Interviewer: The target is the DUF7770 domain-containing protein from Fomitopsidaceae, a family of fungi. The binder is a 63-residue minibinder. Here are the two starting sequences.
Target: MALGVINRDSFDPVDLHALVTHVVLFGGPEDEASGPSAILHWRMLLRLEGGGSVTLNMIPQGRPSLDGVLYVRSDKAAAPPDSIDMCEYAASRPITVDTVLAFIQRNKLHRYRYDACGSGCRWWCYCVLDDMARAGMVPKGSGHKYWAHIGALADLDPMRYPDWRRGEFL
Starting binder: MSVEEKKLEELTEEEKEFLRNLVERMMGGEKKRAELTEKEREYLRMYKRNILADGTKFDELFG

The predicted pose of the binder on its target:
């Protein structure tokens, strides 16, 4: 399997033109059964003007491969369906779903490899959010707010919010 | 005044350097929660409080 795969099987290309009102980072169980782990899987959701959403979900391909696949999924719901925790960041300027997807690809943010422990989804979310903040798509400091949010909850529930692990952008 | 009650802009440059390095190591996973001293915990709690109140305050450390 190649690095930098983007899966669009569940993506509606009409959404490319939709304006994004909020970038939402949310944690919950994976779309597939993730076993008895208490660790939340974090994803990025683009909330759309007019309703609906597009979810950006980085998932490792599975043993032996630690290379991620970025799943892009359209949904009629504007809210994360199975969220346990979430953080919202308002768009700071007019951006479309296409703006965000092009930004991710141009900056090679879809080319992500998990570490051997496989728990790098928070790092992926942080890096994408922080890069978007530097590009003026969300408020300045949004990545650090996300980190602070996770850190505050880790003080209360370190099993659900374990120490950070970094994957790599290659 | 206790470190936990401070604003980020009230830190000395030495305190800012200490906190910057600590935050970077925690974000990168190089330092574990179990390895934190009480002083480090106080600094991190203060940082998190300041950032959650106003995300732009990260500039005090990371410019």
């Amino acid at each position: 399997m190649a690095l930098g795969v983007i899966n669009r099987d569940s993506f509606d290309p009409v959404d490319l033109h939709a304006l994004v009102t909020h970038v939402v980072l949310f944690g919950g169980p994976e779309d597939e059964a993730s076993g008895p782990s208490a660790i939340l899987h974090w994803r990025m959701l683009l909330r759309l003007e007019g309703g609906g959403s597009v979810t950006l979900n980085m998932i490792p391909q599975g043993r032996p491969s630690l290379d991620g696949v970025l799943y892009v999924r359209s949904d009629k719901a504007a809210a994360p369906p199975d969220s346990i925790d979430m953080c919202e960041y308002a768009a700071s300027r007019p951006i479309t779903v296409d703006t965000v997807l092009a930004f991710i690809q141009r900056n090679k943010l879809h080319r992500y490899r998990y570490d051997a422990c496989g728990s790098g989804c928070r790092w992926w979310c942080y890096c994408v959010l922080d890069d978007m903040a530097r590009a003026g798509m969300v408020p300045k400091g949004s990545g650090h707010k996300y980190w602070a949010h996770i850190g505050a909850l880790a003080d209360l529930d370190p099993m659900r919010y374990p120490d950070w692990r970094r994957g790599e952008f290659l | 005044m206790s470190v936990e009650e401070k604003k980020l802009e009230e830190l000395t440059e030495e305190e800012k350097e200490f906190l910057r390095n600590l935050v970077e190591r925690m974000m990168g996973g190089e330092k574990k929660r179990a390895e934190l001293t009480e002083k480090e915990r106080e600094y991190l709690r203060m940082y998190k409080r300041n950032i959650l109140a106003d995300g732009t305050k990260f500039d005090e450390l990371f410019g």
How does the starting design sit?

Designer: It is three helices, and all of them touch the target. In helix 1, V23 and M27 lie against the target's W147, and M27 also reaches Y126 and H144. In the loop that follows, R33 forms a salt bridge with the target's D155. In helix 2, Y47 hydrogen-bonds to H144, K48 pairs with D155, and I51 and L52 cover the stretch around A148. In helix 3, F58 rests on K140, G141 and H144, D59 pairs with K140, and F62 meets H144. All of this is modelled: the structures are computed, and so is every verdict on whether a mutation helps or hurts binding. Nothing here is measured.

Interviewer: The first variant carries two mutations, G to N at position 28 in helix 1 and G to P at position 55 in helix 3. What happens?

Designer: Predicted binding is stronger, so this becomes the parent sequence. N28 stays at the edge, only just reaching the target's R166, as G28 did. P55 makes firmer contact with G141 and K145 than G55 had. A likely reason is that proline offers a nonpolar surface that glycine lacks, but the two mutations came together, so neither can claim the gain.

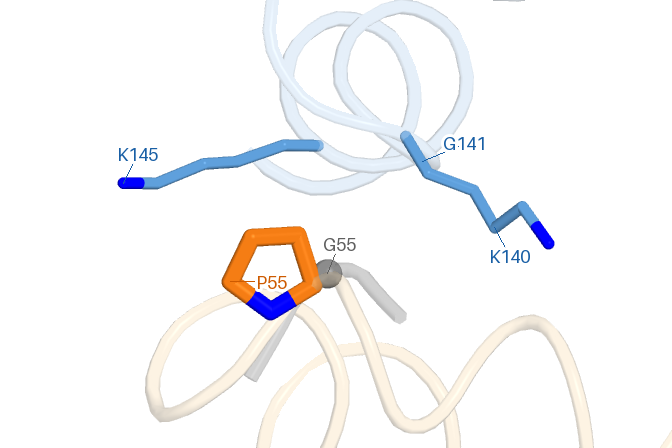
G to P at position 55, with the old side chain in gray, the new one in orange and the target's K140, G141 and K145 in blue. The close-ups each come from a single predicted structure, whose polar contacts are dashed; some don't hold up in repeat predictions, and the text doesn't count them.

Interviewer: Next, M to Q at position 1, in the loop at the start of the chain, along with N back to G at position 28.

Designer: This one is expected to be a far weaker binder, and the parent sequence stays. M1 had no steady contact to lose, while N28 had its light touch on R166. The model no longer settles on a placement for the complex, so there are no new contacts to compare. Glycine makes a helix more flexible, which may contribute, but the pairing leaves that open.

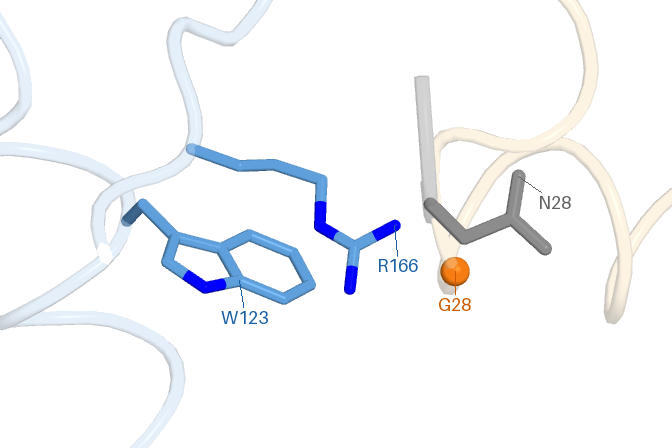
N to G at position 28, near the target's W123 and R166.

Interviewer: Now two mutations in helix 2: K to R at position 48 and L to P at position 52.

Designer: Predicted binding is far weaker, and the variant is dropped. In the parent sequence, K48 pairs with D155, bonds to the backbone of G151 and lies along A148, while L52 covers A148 and H149. With both changed, no reliable pose remains. Proline tends to break a helix when placed inside one, so L52P is the likelier culprit, though the variant doesn't separate the two.

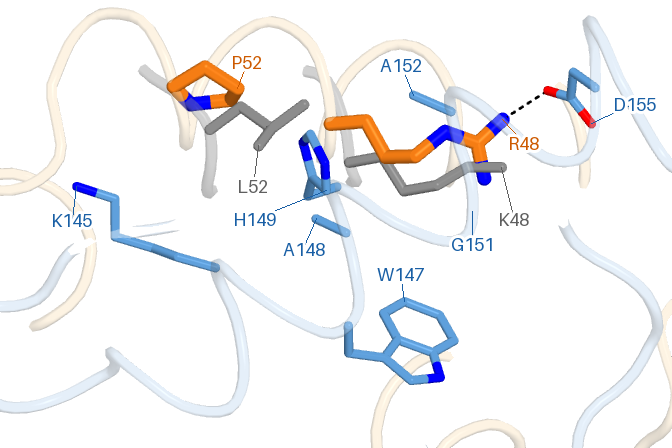
K to R at position 48 and L to P at position 52, with the target's K145, W147, A148, H149, G151, A152 and D155.

Interviewer: What about F to Y at position 58, in helix 3?

Designer: Affinity is expected to hold about level, so the parent sequence is unchanged. F58 lies against the target's G141 and H144. Y58 keeps both and adds K140. The two side chains share an aromatic ring, which probably explains why the swap is tolerated.

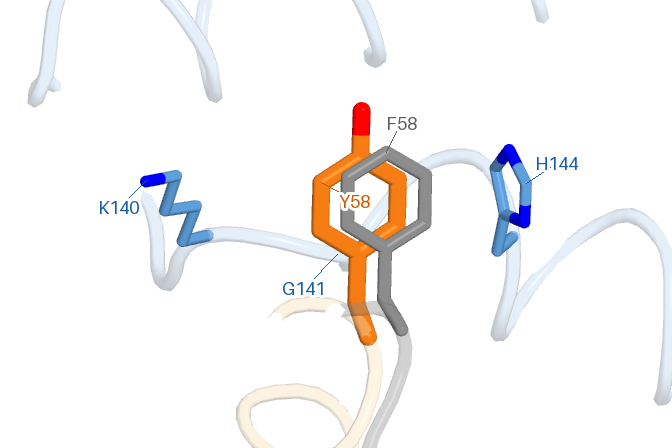
F to Y at position 58, beside the target's K140, G141 and H144.

Interviewer: And M to I at position 27, in the middle of the helix 1 contact?

Designer: This mutation is expected to enhance affinity, and it is carried forward into the parent sequence. I27 keeps all three of M27's partners, Y126, H144 and W147, and its backbone now hydrogen-bonds to the target's W164. Isoleucine is still greasy but less floppy than methionine, so it may give up less freedom on binding.

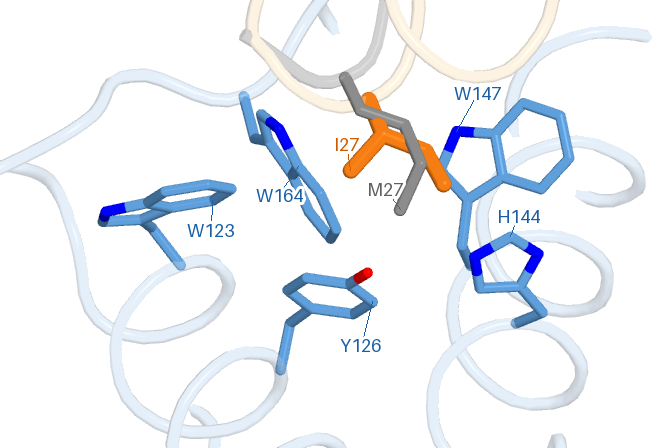
M to I at position 27, among the target's W123, Y126, H144, W147 and W164.

Interviewer: The next variant changes the loop after helix 1: K to A at position 32 and R to L at position 33.

Designer: Binding is predicted to be far weaker, so neither mutation is kept. K32 only grazed the target's D163, and A32 touches nothing steadily. R33 had a salt bridge with D155 and a side-chain bond to the backbone of A154. L33 retains only the contact with A154. An uncharged side chain can't pair with D155, which probably accounts for much of the loss, although K32A came along with it.

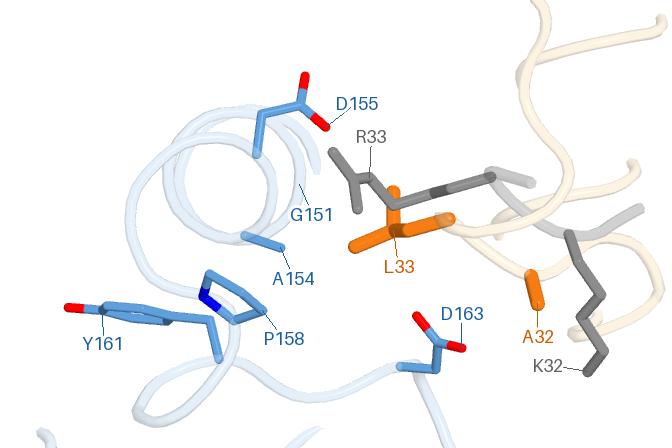
K to A at position 32 and R to L at position 33, near the target's G151, A154, D155, P158, Y161 and D163.

Interviewer: L to M at position 44, in helix 2?

Designer: It is expected to be a weaker binder, and the parent sequence stands. L44 only brushes the target's W147, whereas M44 rests on it more fully. By contacts alone that looks like an improvement, so they don't explain the drop.

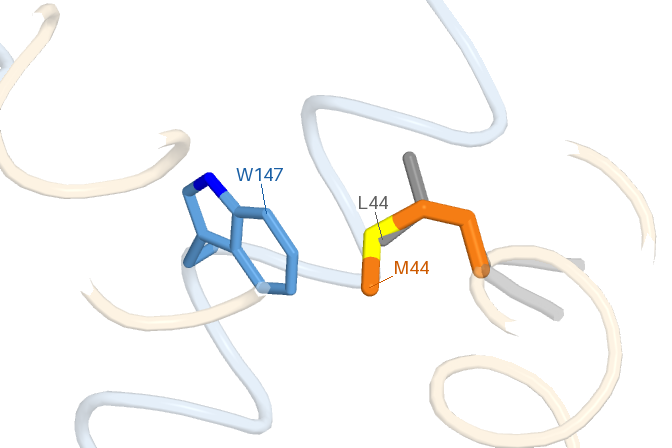
L to M at position 44, facing the target's W147.

Interviewer: V to W at position 23 in helix 1 would put a large ring next to W147.

Designer: Predicted binding falls a long way, and V23 stays. Valine sits neatly against W147, but with W23 the model finds no dependable pose. Tryptophan is far bulkier, and there may simply be no room for it.

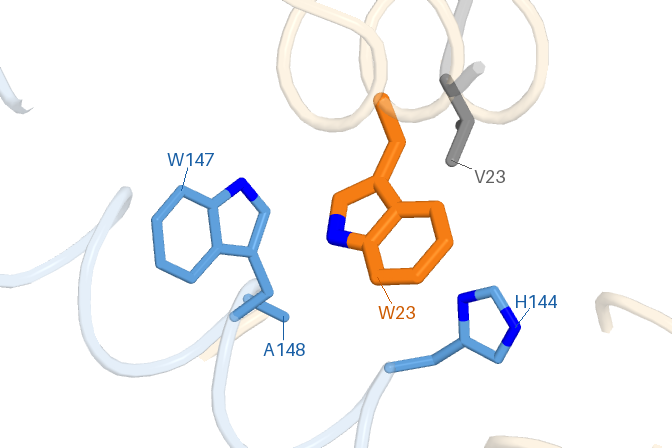
V to W at position 23, close to the target's H144, W147 and A148.

Interviewer: Another pair: I to T at position 27 and R to F at position 33.

Designer: A far weaker binder is expected, and the parent sequence is kept. I27 fills the space between Y126, H144 and W147, and R33 holds D155. The altered complex has no trustworthy pose. Threonine is more polar than isoleucine, and phenylalanine has no charge for D155, so either mutation could be to blame.

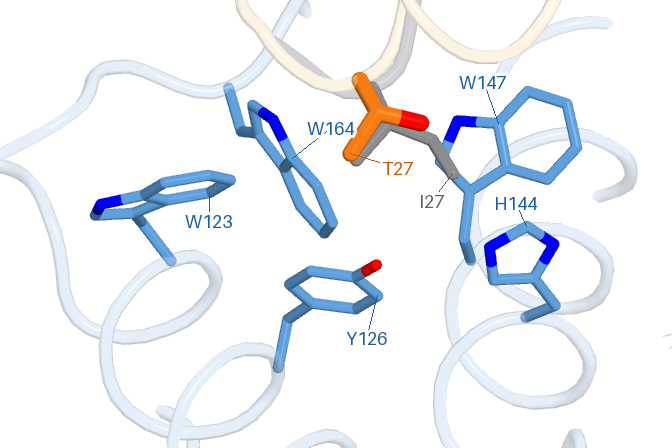
I to T at position 27, laid onto the earlier design's pose, with the target's W123, Y126, H144, W147 and W164.

Interviewer: Then I to K at position 27, alone?

Designer: Much weaker binding is predicted, and I27 remains. K27 does find partners, hydrogen-bonding to the target's Y126 and H144 and still lying against W147. The backbone bond to W164 is gone, however. A likely cost is burying a charge where a greasy side chain had been, which the new hydrogen bonds don't seem to repay.

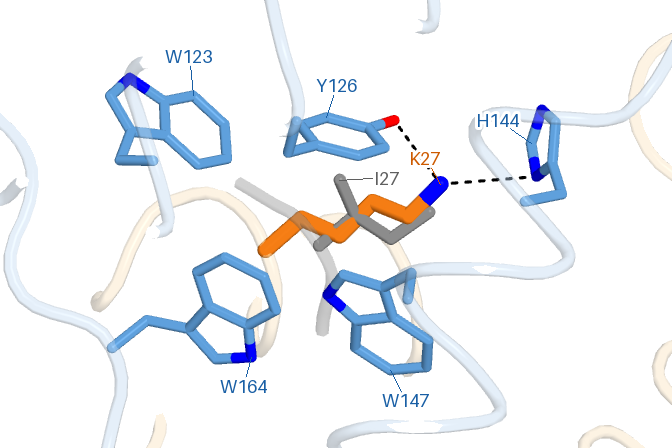
I to K at position 27, with the target's W123, Y126, H144, W147 and W164.

Interviewer: Does I to R at position 27 behave differently?

Designer: No, it too is expected to reduce affinity severely, and it goes no further. This time there isn't even a settled pose to inspect. Arginine is charged as well as long, and both traits fit poorly where I27 meets aromatic residues.

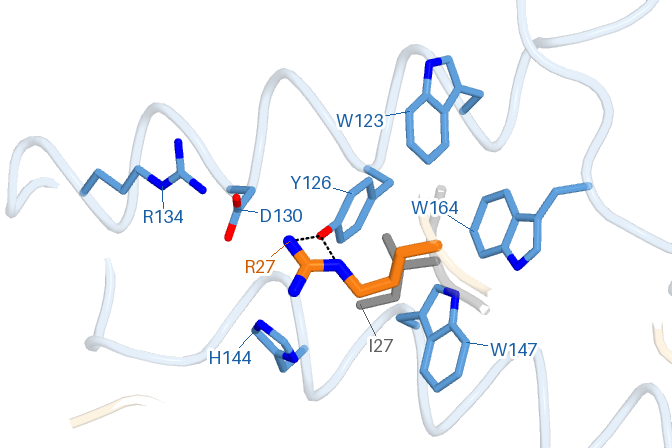
I to R at position 27, near the target's W123, Y126, D130, R134, H144, W147 and W164.

Interviewer: Y to F at position 47, in helix 2, removes just one hydroxyl group.

Designer: Yet predicted binding is far weaker, and Y47 stays in the parent sequence. Y47 hydrogen-bonds to the target's H144 and lies against W147. F47 keeps the W147 contact but can't make that bond. The model also loses R33's salt bridge with D155. The missing hydroxyl is the probable starting point, since nothing else was changed.

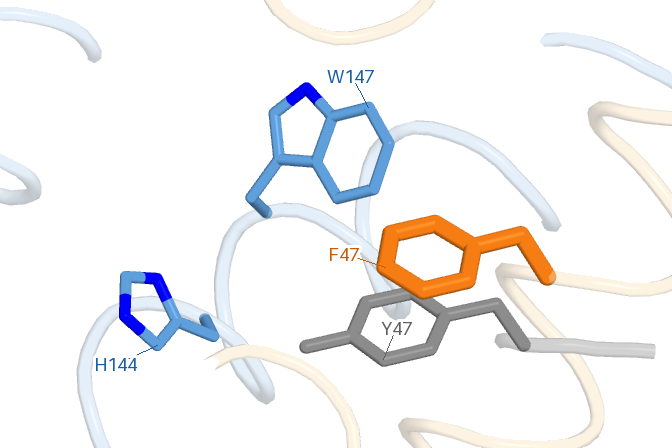
Y to F at position 47, beside the target's H144 and W147.

Interviewer: What of I to Y at position 27 with F to M at position 62, in helix 3?

Designer: The pair is expected to make a far weaker binder, so the parent sequence holds. Y27 bonds to H144 and still touches W147, but loses Y126. M62 drops F62's contact with H144, and R33's salt bridge with D155 disappears too. Tyrosine's extra size may disturb the helix 1 contact, but F62M could share the blame.

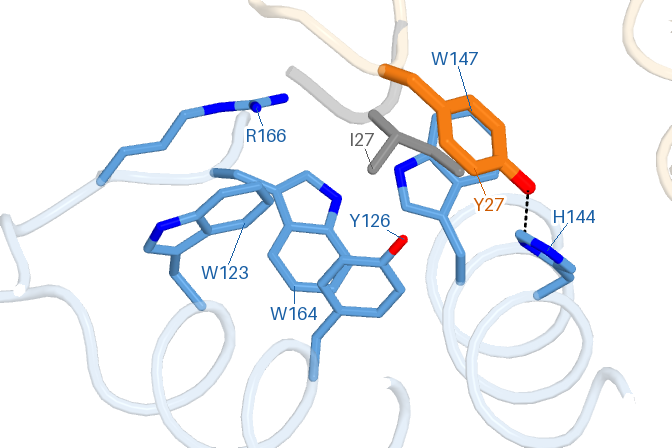
I to Y at position 27, among the target's W123, Y126, H144, W147, W164 and R166.

Interviewer: N to K at position 28, at the edge of helix 1?

Designer: Predicted binding is essentially unchanged, and N28 is retained. Both residues hydrogen-bond to the target's R166 through their backbone. That bond doesn't depend on the side chain, which probably explains the tolerance.

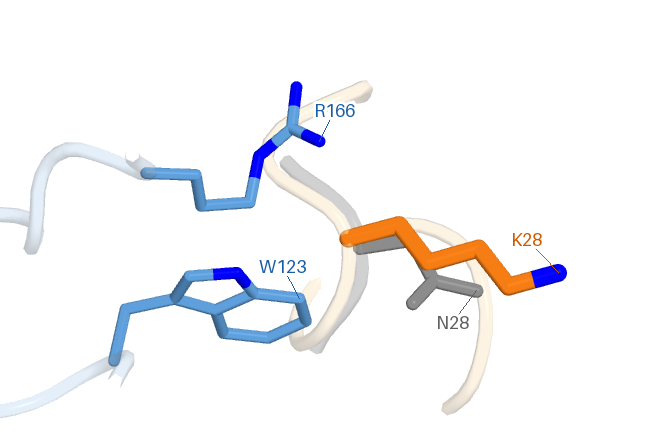
N to K at position 28, near the target's W123 and R166.

Interviewer: Now K to E at position 48 in helix 2, together with F to Y at position 58.

Designer: This variant is expected to bind more strongly, and it becomes the parent sequence. The contacts don't explain why. K48 had a salt bridge with the target's D155, while E48 brings a like charge near it and keeps only A148. Y58 holds the same three partners as F58. Since F58Y made little difference alone in an earlier background, K48E may matter more, but it was never tested by itself.

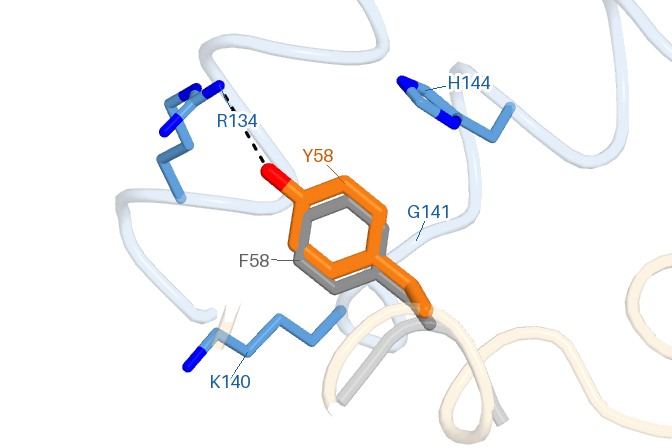
F to Y at position 58, with the target's R134, K140, G141 and H144.

Interviewer: V to I at position 23?

Designer: Affinity is predicted to stay about the same, and V23 is kept. Both side chains rest on the target's W147. Isoleucine is only slightly larger and just as greasy, so it plausibly fits the same spot.

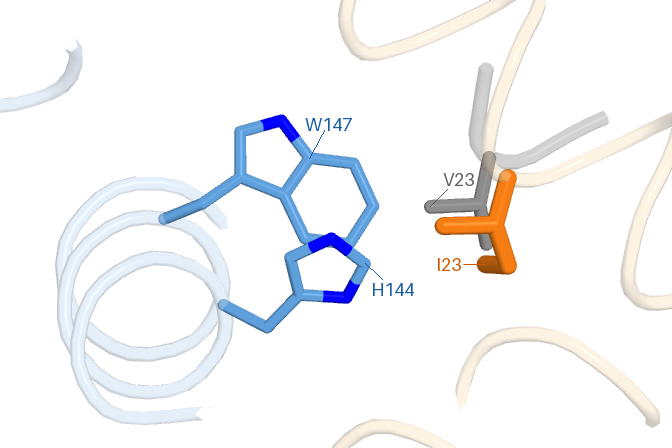
V to I at position 23, facing the target's H144 and W147.

Interviewer: And P to T at position 55 with T to E at position 56, in helix 3?

Designer: No real change in binding is expected, so the parent sequence remains. P55 touches the target's G141 and K145, and T55 keeps only K145. T56 had a backbone-to-backbone bond with K140, and E56 has no steady contact. These losses appear to cost little, perhaps because neighbouring contacts carry more weight.

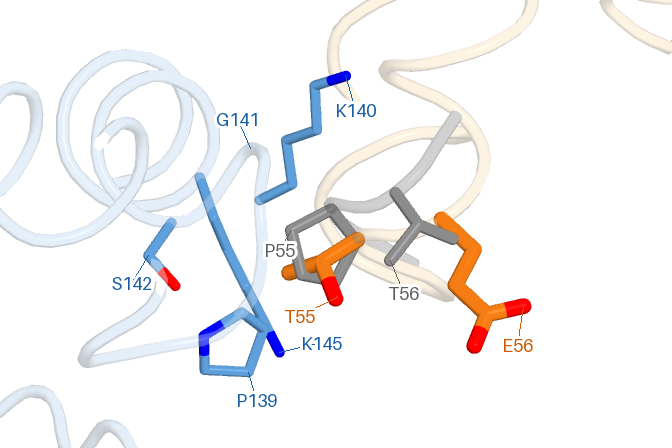
P to T at position 55 and T to E at position 56, beside the target's P139, K140, G141, S142 and K145.

Interviewer: R to Y at position 45 in helix 2, plus Y to M at position 58?

Designer: The prediction is again roughly level, and neither mutation is adopted. R45 has a salt bridge with the target's D155, which Y45 replaces with a hydrogen bond. M58 keeps G141 and H144 but gives up K140. Each newcomer preserves part of the old contact, which may be enough.

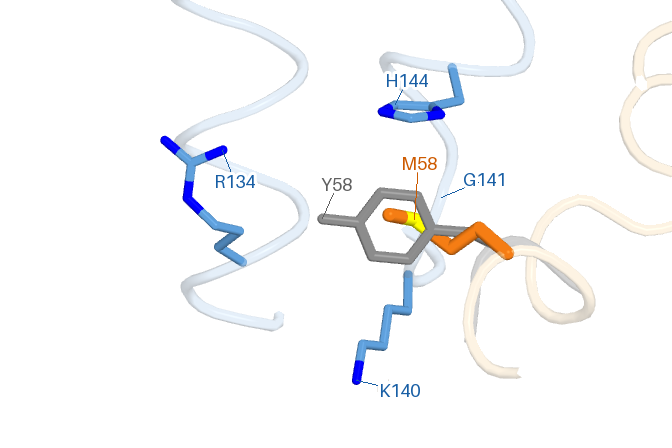
Y to M at position 58, near the target's R134, K140, G141 and H144.

Interviewer: And L to F at position 44 with L to E at position 52, both in helix 2?

Designer: Predicted binding is far weaker, and the parent sequence stays as it is. F44 still lies against W147. L52, however, covered the target's A148 and H149, and E52 loses both, leaving a backbone bond to K145. Putting a charge in place of a greasy side chain is the likelier problem, though L44F can't be cleared.

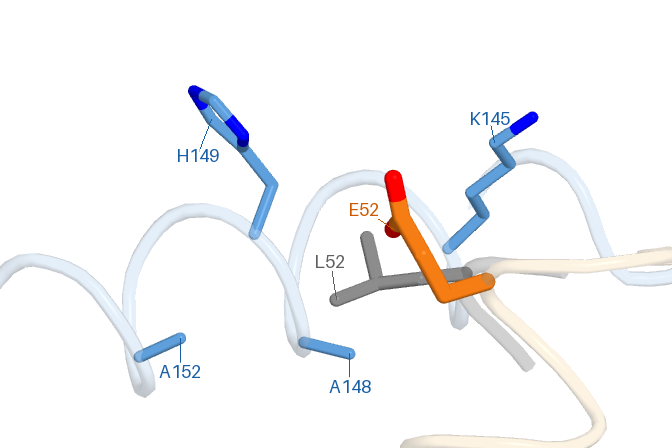
L to E at position 52, with the target's K145, A148, H149 and A152.

Interviewer: So which design comes out best overall?

Designer: The one with K48E and F58Y, which also carries G28N, G55P and M27I. It is predicted to bind far more strongly than the starting design, and its modelled interface is confident.
Final binder: MSVEEKKLEELTEEEKEFLRNLVERMINGEKKRAELTEKEREYLRMYERNILADPTKYDELFG

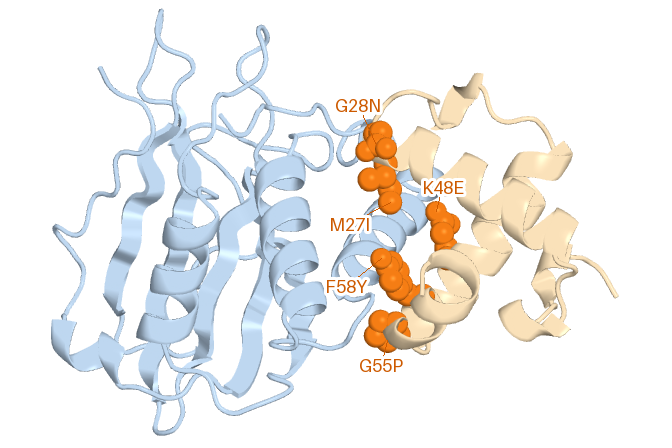
The whole final complex, with the target in pale blue, the binder in pale orange and the side chains that differ from the start as orange spheres.

Interviewer: What does this target want from a binder?

Designer: The predictions favor a greasy helix 1 against the target's W147. Position 27 matters most clearly: isoleucine beats methionine, and lysine or arginine is very costly. Threonine and tyrosine also fared badly there, though each had a companion mutation. Position 23 accepts valine or isoleucine, but not tryptophan. At position 44, leucine is preferred to methionine.

Position 47 needs a tyrosine, whose hydroxyl meets H144 while its ring lies on W147. Near D155, keep the arginine at position 33, since both uncharged replacements came with large losses, albeit in pairs. Position 45 looks more forgiving. Position 48 is a caution against reading charges too simply, because glutamate there was part of an improvement.

At position 52, leucine is the safe choice over A148 and H149, as proline and glutamate both appeared in much weaker variants. Position 58 takes phenylalanine or tyrosine equally well, and perhaps methionine. The edges are looser: position 28 accepts asparagine or lysine, and position 55 proline or probably threonine. Above all, avoid charge or excess bulk in the greasy patch around W147, and don't trade away the polar contacts to H144 and D155 lightly.